# Fitting a nanobody to a MarR-type protein

A proline sits in a short loop just past the end of a helix, at the heart of this site on an HTH marR-type domain-containing protein from Streptomycetaceae. The binder is a nanobody. All structures and binding effects here are computed, not measured.

Target sequence: MAERSRARGLSYHHQLVLETLADQGPHARRDLAARIELPVADLSRAIGDLAARGLVQVMVVNIGGRHEVVTLTPAGTTELMALQDDMKSVQDLLLASITRGERAQLHYILRRVCATAARAGAGESATSPAPPGGPS

Starting nanobody, numbered sequentially rather than by an antibody scheme: EVQLVESGGGVVQPGGSLRLSCAASGFTISSYAMYWYRQAAGIERELIATISRTGYLYYVDSVKGRFTISRDNSENTMYLQMNSLRAEDTGLYYCARFRLYYDSGFYWGQGTLVTVSS

The predicted pose of the binder on its target:
């Protein structure tokens, strides 16, 4: 999994940003920071990297004060879907010996573990591998 | 079960207008980003507009100023108002919601055909 993400040049922090924008749509930067629960420096770096690659767009708007809105671009959507396809392929290889029902149970268990880690106030998801050598 | 049903497509002349509808069931549209895509013959689907959970809007340059995305939460329905239509807008129009886990991609509707011809 980490090798396929590294081949695309995307880190776990990049993936979190792309997924959140795909699921929830454009976000004010401050709302995105609250939702993802990353350190501000890491989030800013990830957004900057994604914007430099054309995968997100950052626009300044003046609604109730000046702030930035982060939006997933068409290129960003395409890249996220390709990443998900790569992850699915790796999952299919790794989980080839287990049934579809067992995969569903695994997904459910992992969601519960991630939710527990988030409620513990750690903020860092301990369950996702960090990409080697690439802070976001 | 998530379902999306597009309607409102048809044949119009260049410069005309159409309003597309996307009726959603199995989820509340105000809880997710909603998307409009289109597909011309022989090419892949392209994103054209997005409305966020909180109401922020995104348009690709080719439709900006001509198309308006909106939603009616009481009807659980999203709309695409298309003005100043051009021949290159001809295609099959889909509404979509992103799938976050396991199965990649989007939930799609069946599409509604828009034909812009003189």
């Amino acid at each position: 999994m980490a090798e396929r993400s590294r081949a695309r040049g995307l880190s776990y922090h990049h993936q979190l940003v792309l997924e959140t924008l795909a699921d929830q749509g454009p976000h004010a930067r401050r709302d995105l920071a609250a939702r993802i629960e990353l350190p501000v420096a890491d989030l800013s770096r990830a957004i900057g990297d994604l914007a430099a690659r054309g995968l997100v767009q950052v626009m300044v708007v003046n609604i109730g004060g000046r702030h930035e809105v982060v939006t997933l671009t068409p290129a960003g959507t395409t890249e996220l879907m390709a990443l998900q396809d790569d992850m699915k392929s790796v999952q299919d290889l790794l989980l080839a010996s287990i049934t579809r029902g067992e995969r569903a149970q695994l997904h459910y268990i992992l969601r519960r573990v991630c939710a527990t880690a988030a409620r513990a106030g750690a903020g860092e998801s301990a369950t996702s591998p960090a990409p080697p050598g690439g802070p976001s | 079960e998530v379902q999306l049903v597009e309607s409102g497509g048809g044949v119009v002349q260049p410069g005309g207008s159409l309003r597309l509808s996307c009726a959603a069931s199995g989820f509340t549209i105000s809880s997710y980003a909603m998307y409009w895509y289109r597909q011309a013959a022989g090419i892949e689907r392209e994103l054209i507009a997005t409305i966020s959970r909180t109401g922020y809007l995104y348009y690709v340059d080719s439709v900006k100023g001509r198309f308006t995305i909106s939603r009616d939460n009481s009807e659980n329905t999203m709309y695409l108002q298309m003005n100043s239509l051009r021949a290159e807008d001809t295609g099959l129009y889909y509404c979509a919601r992103f799938r976050l886990y396991y199965d990649s991609g989007f939930y799609w509707g069946q599409g509604t055909l828009v034909t812009v011809s003189s």

## The helix end and proline loop

Is the Tyr35→Met, Leu100→Arg candidate a stronger binder? No, it is predicted to bind about as well, so the starting design stays. In CDR1, Tyr35 rests against target Ala22 and hydrogen-bonds to its backbone, whereas methionine only grazes it. In CDR3, Leu100 lies against target Glu19 and Asp23, and arginine keeps only Glu19. Binder Thr50 gains contact with target Pro26, so gains may offset losses.

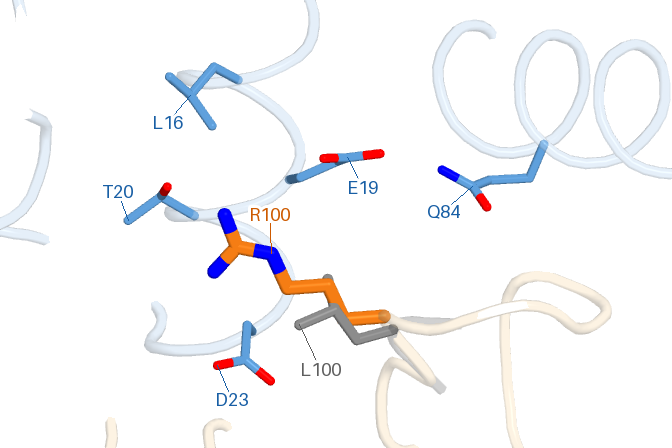
Leu100→Arg near target Glu19 and Asp23, with the old side chain gray, the new one orange and target residues blue. Only one of the repeated predictions is pictured each time, with dashes for its possible hydrogen bonds; some don't hold up in repeat predictions, and the text doesn't count them.

What does Arg53→Thr do to binding? It enhances predicted binding, and this candidate becomes the best design so far. Arg53, in CDR2, hydrogen-bonds to target Gln24 but holds its positive charge near target Arg35. Threonine keeps those bonds, adds another to the Gln24 backbone and nestles against that residue. Less repulsion and a closer fit probably both help.

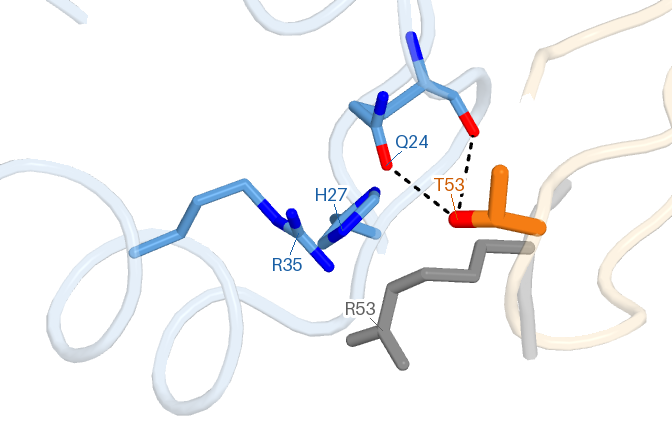
Arg53→Thr beside target Gln24, His27 and Arg35.

What happens if we go with Ser52→Tyr? Predicted binding gets weaker, so serine stays. Ser52 fits against target Gly25 and Pro26 and hydrogen-bonds to the proline's backbone. Tyrosine spreads across target Ala22 through Pro26 but lacks that bond. The binder shifts, forming new hydrogen bonds while its Ser31 and Ala33 lose theirs to target Gln24 and Asp23. The ring seems too large for the original fit.

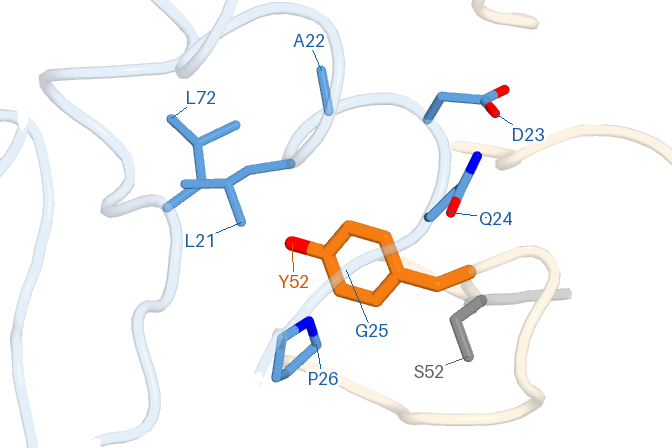
Ser52→Tyr along target Ala22 to Pro26, with the old binder laid onto the new pose.

Does the Thr53→Lys, Thr54→Glu candidate bind more strongly? Yes, it is modelled as stronger, and both edits are carried forward. Lys53 gives up threonine's bonds to target Gln24, and Glu54 merely brushes target His27, where Thr54 rests. Elsewhere some contacts vanish, while binder Tyr37 gains a hydrogen bond to target Thr77 and binder Tyr56 settles against target His67. These contacts do not clearly explain the gain.

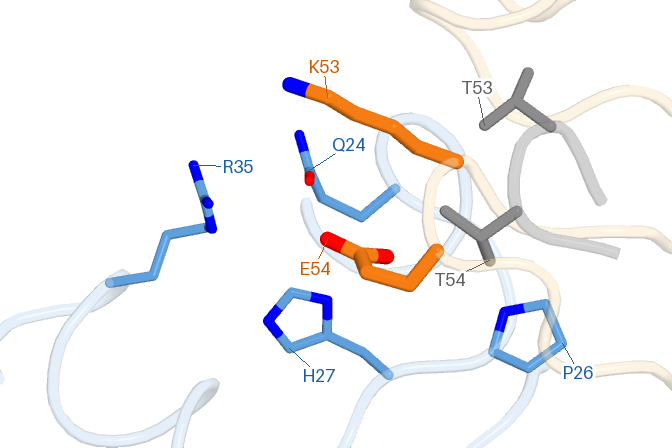
Thr53→Lys and Thr54→Glu near target Gln24, Pro26, His27 and Arg35.

## CDR3 and the far end of CDR2

How do Leu57→Ile and Tyr101→Trp affect binding? They leave computed binding about unchanged and are not kept. Either side chain at 57 only skims target Pro26 and Met59. Tryptophan trades tyrosine's faint contact with target His107 and Arg111 for packing against target Pro132, and binder Asp103 gains a salt bridge to target Arg100, with no evident net benefit.

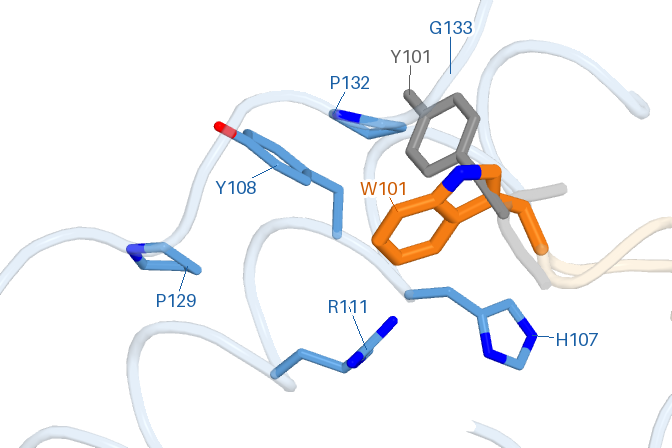
Tyr101→Trp among target His107, Arg111 and Pro132.

What happens with Leu100→Asn? Very little: predicted binding is roughly unchanged, and leucine stays. Asparagine loses leucine's contacts with target Glu19 and Asp23 and finds no lasting partner, while binder Tyr101 picks up Glu19. A hydrophobic side chain probably contributes little on this acidic patch.

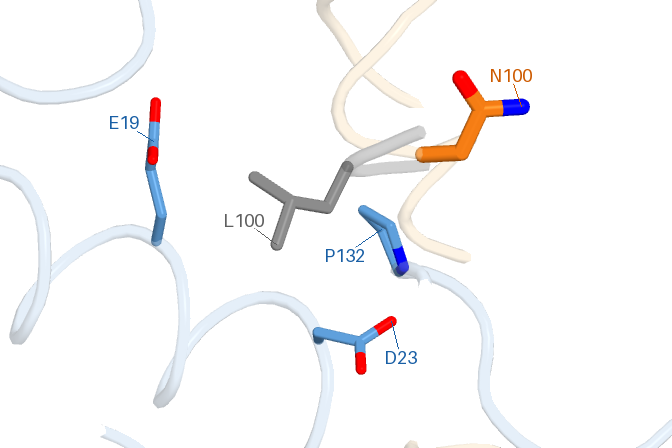
Leu100→Asn near target Glu19 and Asp23.

Is the Tyr58→Lys, Leu100→Asn candidate a stronger binder? No, it is predicted to be far weaker and is dropped. Tyr58 lies against target Thr71 and Pro74, but the edited binder cannot be placed reliably, so its contacts are unknown. Since Leu100→Asn alone changes little, Tyr58→Lys is the likely cause. A flexible, charged chain is generally a poor substitute for an aromatic face against proline.

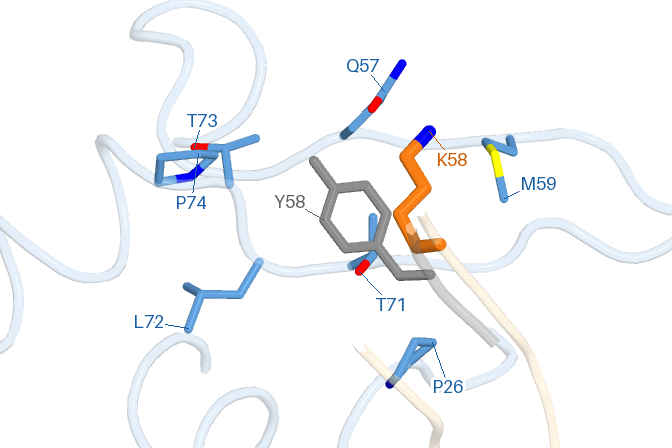
Tyr58→Lys near target Thr71 and Pro74.

What do Phe98→Tyr and Leu100→Lys do to binding? They enhance it in the model, and both join the best design so far. Phe98 touches target Ala22, Asp23, Leu80 and Gln84. Tyrosine retains most of that packing and adds hydrogen bonds to target Glu19 and Gln84, suggesting that a hydroxyl suits this polar rim. Lys100 keeps leucine's contact with target Asp23, leaves Glu19 and bonds through its backbone to target Arg111. Binder Ser104 also gains a bond to Glu19. Neither edit can be credited alone.

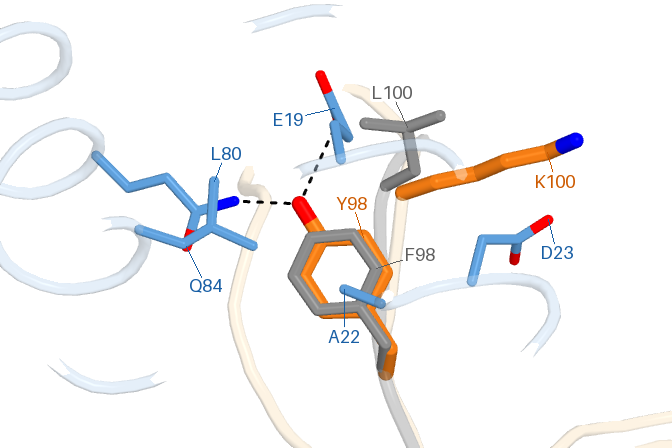
Phe98→Tyr and Leu100→Lys beside target Glu19, Asp23, Leu80 and Gln84.

## Along the Glu19 helix

What happens if we choose Tyr35→Asn? Computed binding weakens, so tyrosine stays. Tyr35 now hydrogen-bonds to the backbones of target Leu21 and Ala22 while leaning on Ala22. Asparagine is polar but apparently too short, and makes no stable contact. The binder also loses the Tyr37 bond to target Thr77 and the Tyr56 packing against target His67.

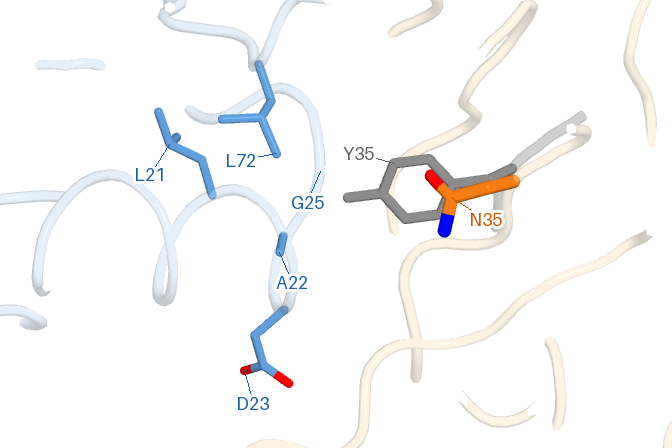
Tyr35→Asn facing target Leu21 and Ala22.

Does Tyr35→Leu give a stronger binder? No, the prediction is a far weaker one, and it is set aside. Leucine cannot make the hydroxyl's bonds and has no lasting hold on the target. In CDR3, Tyr102 loses target His107 and Ser104 loses target Glu19. Reach may matter: the longer methionine is tolerated, although in a different background and alongside another edit.

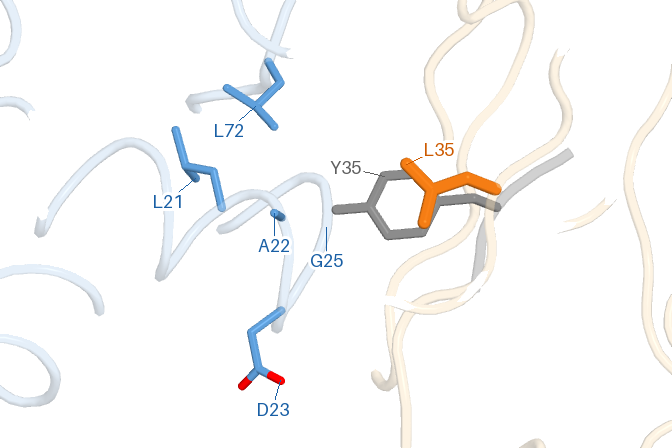
Tyr35→Leu facing target Leu21 and Ala22.

How does Lys100→Arg affect binding? It leaves expected binding about the same, and lysine stays. Arginine keeps target Asp23, adds target Glu19 and hydrogen-bonds to target Thr20, but the backbone bond to target Arg111 disappears. Both positive side chains seem comparably suited to this patch.

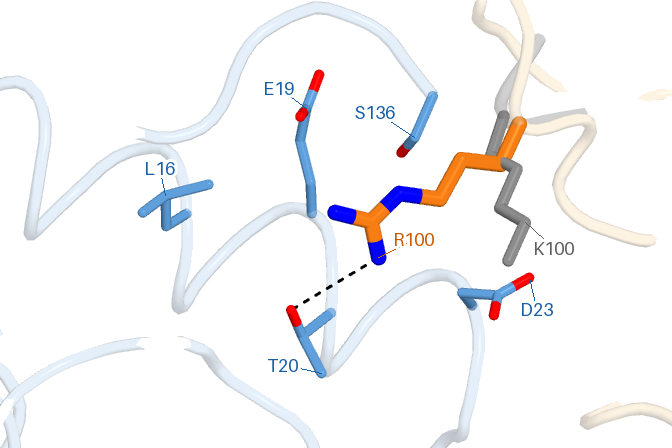
Lys100→Arg near target Glu19, Thr20 and Asp23.

## The proline loop and its flanks

What happens with Ser52→Trp and Tyr56→Ile? Predicted binding gets much weaker, and neither is kept. Tryptophan still touches target Gly25 and Pro26 but lacks serine's hydrogen bond. Tyr56 spans target Pro26, Ala28, Val61, His67 and Val69 and bonds to His67, whereas isoleucine retains only Pro26. Binder Ala33 and Tyr35 also lose contacts. Crowding at 52, lost coverage at 56 or both could be responsible.

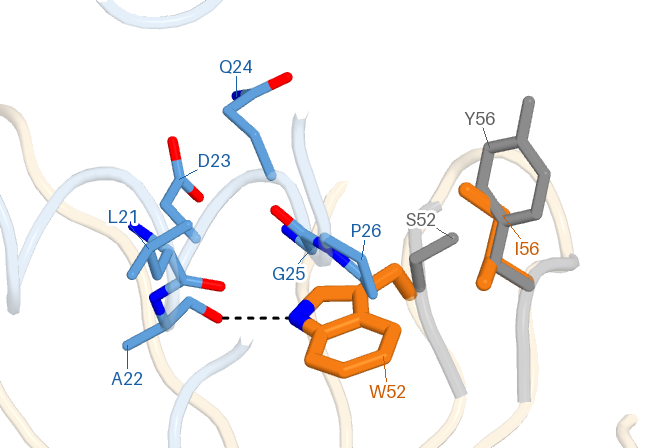
Ser52→Trp and Tyr56→Ile near target Gly25 and Pro26, with the old binder laid onto the new pose.

Is the Tyr56→Gly candidate stronger? No, it is computed to be far weaker and is discarded. Glycine removes both the ring covering target Pro26, Val61 and Val69 and the bond to target His67, and no dependable binding arrangement emerges. Tyr56 therefore looks like an anchor on this largely hydrophobic patch.

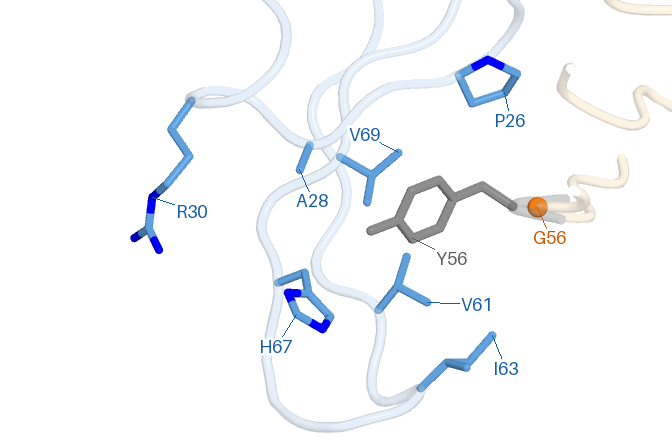
Tyr56→Gly beside target Pro26, Val61, His67 and Val69.

What do Ser52→Leu and Leu57→Val do to binding? They greatly impair predicted binding and are dropped. The model cannot settle on a placement, leaving no new contacts to inspect. Leu57 hardly meets the target, whereas Ser52 bonds to target Pro26, so a bulkier, nonpolar residue at 52 is a plausible but unproven cause.

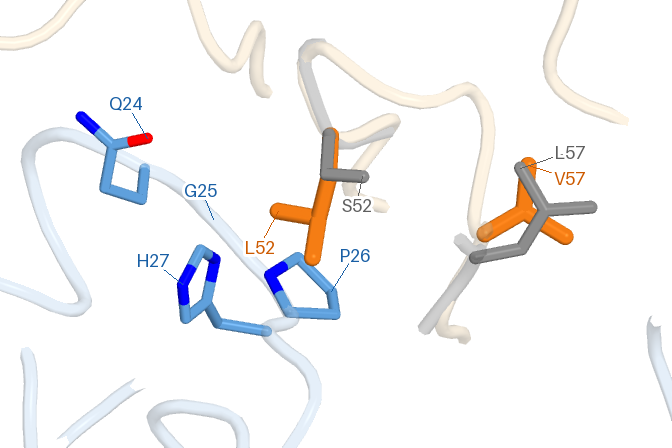
Ser52→Leu and Leu57→Val near target Gly25 and Pro26, with the candidate laid onto the earlier design's pose.

What happens if we go with Lys53→Gly and Tyr101→Ile? Modelled binding gets weaker, so neither is kept. Position 53 only grazes target Gln24 either way. Tyr101 now rests against target Arg111 and Pro132, and isoleucine holds neither. Binder Tyr98 and Ser104 lose their bonds to target Glu19, and binder Glu54 nears the like-charged target Asp31, although binder Ala33 regains its bond to target Asp23. Either edit could contribute.

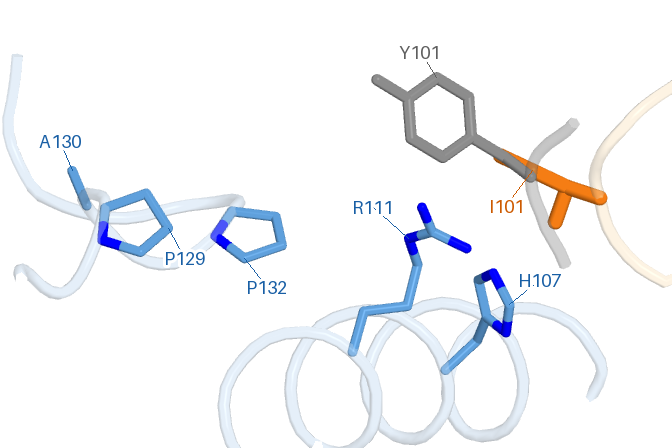
Tyr101→Ile near target His107, Arg111 and Pro132.

## The whole interface

The best design overall differs from the start by Arg53→Lys, Thr54→Glu, Phe98→Tyr and Leu100→Lys. It is predicted to bind far better than the start, with moderate confidence in its modelled interface.

Final sequence: EVQLVESGGGVVQPGGSLRLSCAASGFTISSYAMYWYRQAAGIERELIATISKEGYLYYVDSVKGRFTISRDNSENTMYLQMNSLRAEDTGLYYCARYRKYYDSGFYWGQGTLVTVSS

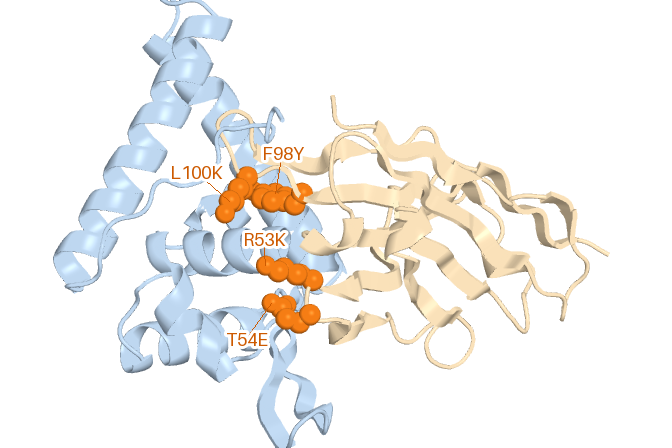
The final complex, with the target pale blue, the binder pale orange and side chains that differ from the start as orange spheres.

The predictions favor an interface carried by binder tyrosines: Tyr35 reaching the backbone of target Leu21 and Ala22, Tyr56 covering target Pro26 and the neighbouring strands, and Tyr58 lying against target Thr71 and Pro74. Binder position 52 appears to need a small hydrogen-bonding side chain such as serine.

They also favor two binder pairs, Lys53 with Glu54 and Tyr98 with Lys100, although position 100 by itself seems tolerant. They argue against arginine at 53, bulk at 52, shorter side chains such as asparagine or leucine at 35, and losing the ring at 56 or 58.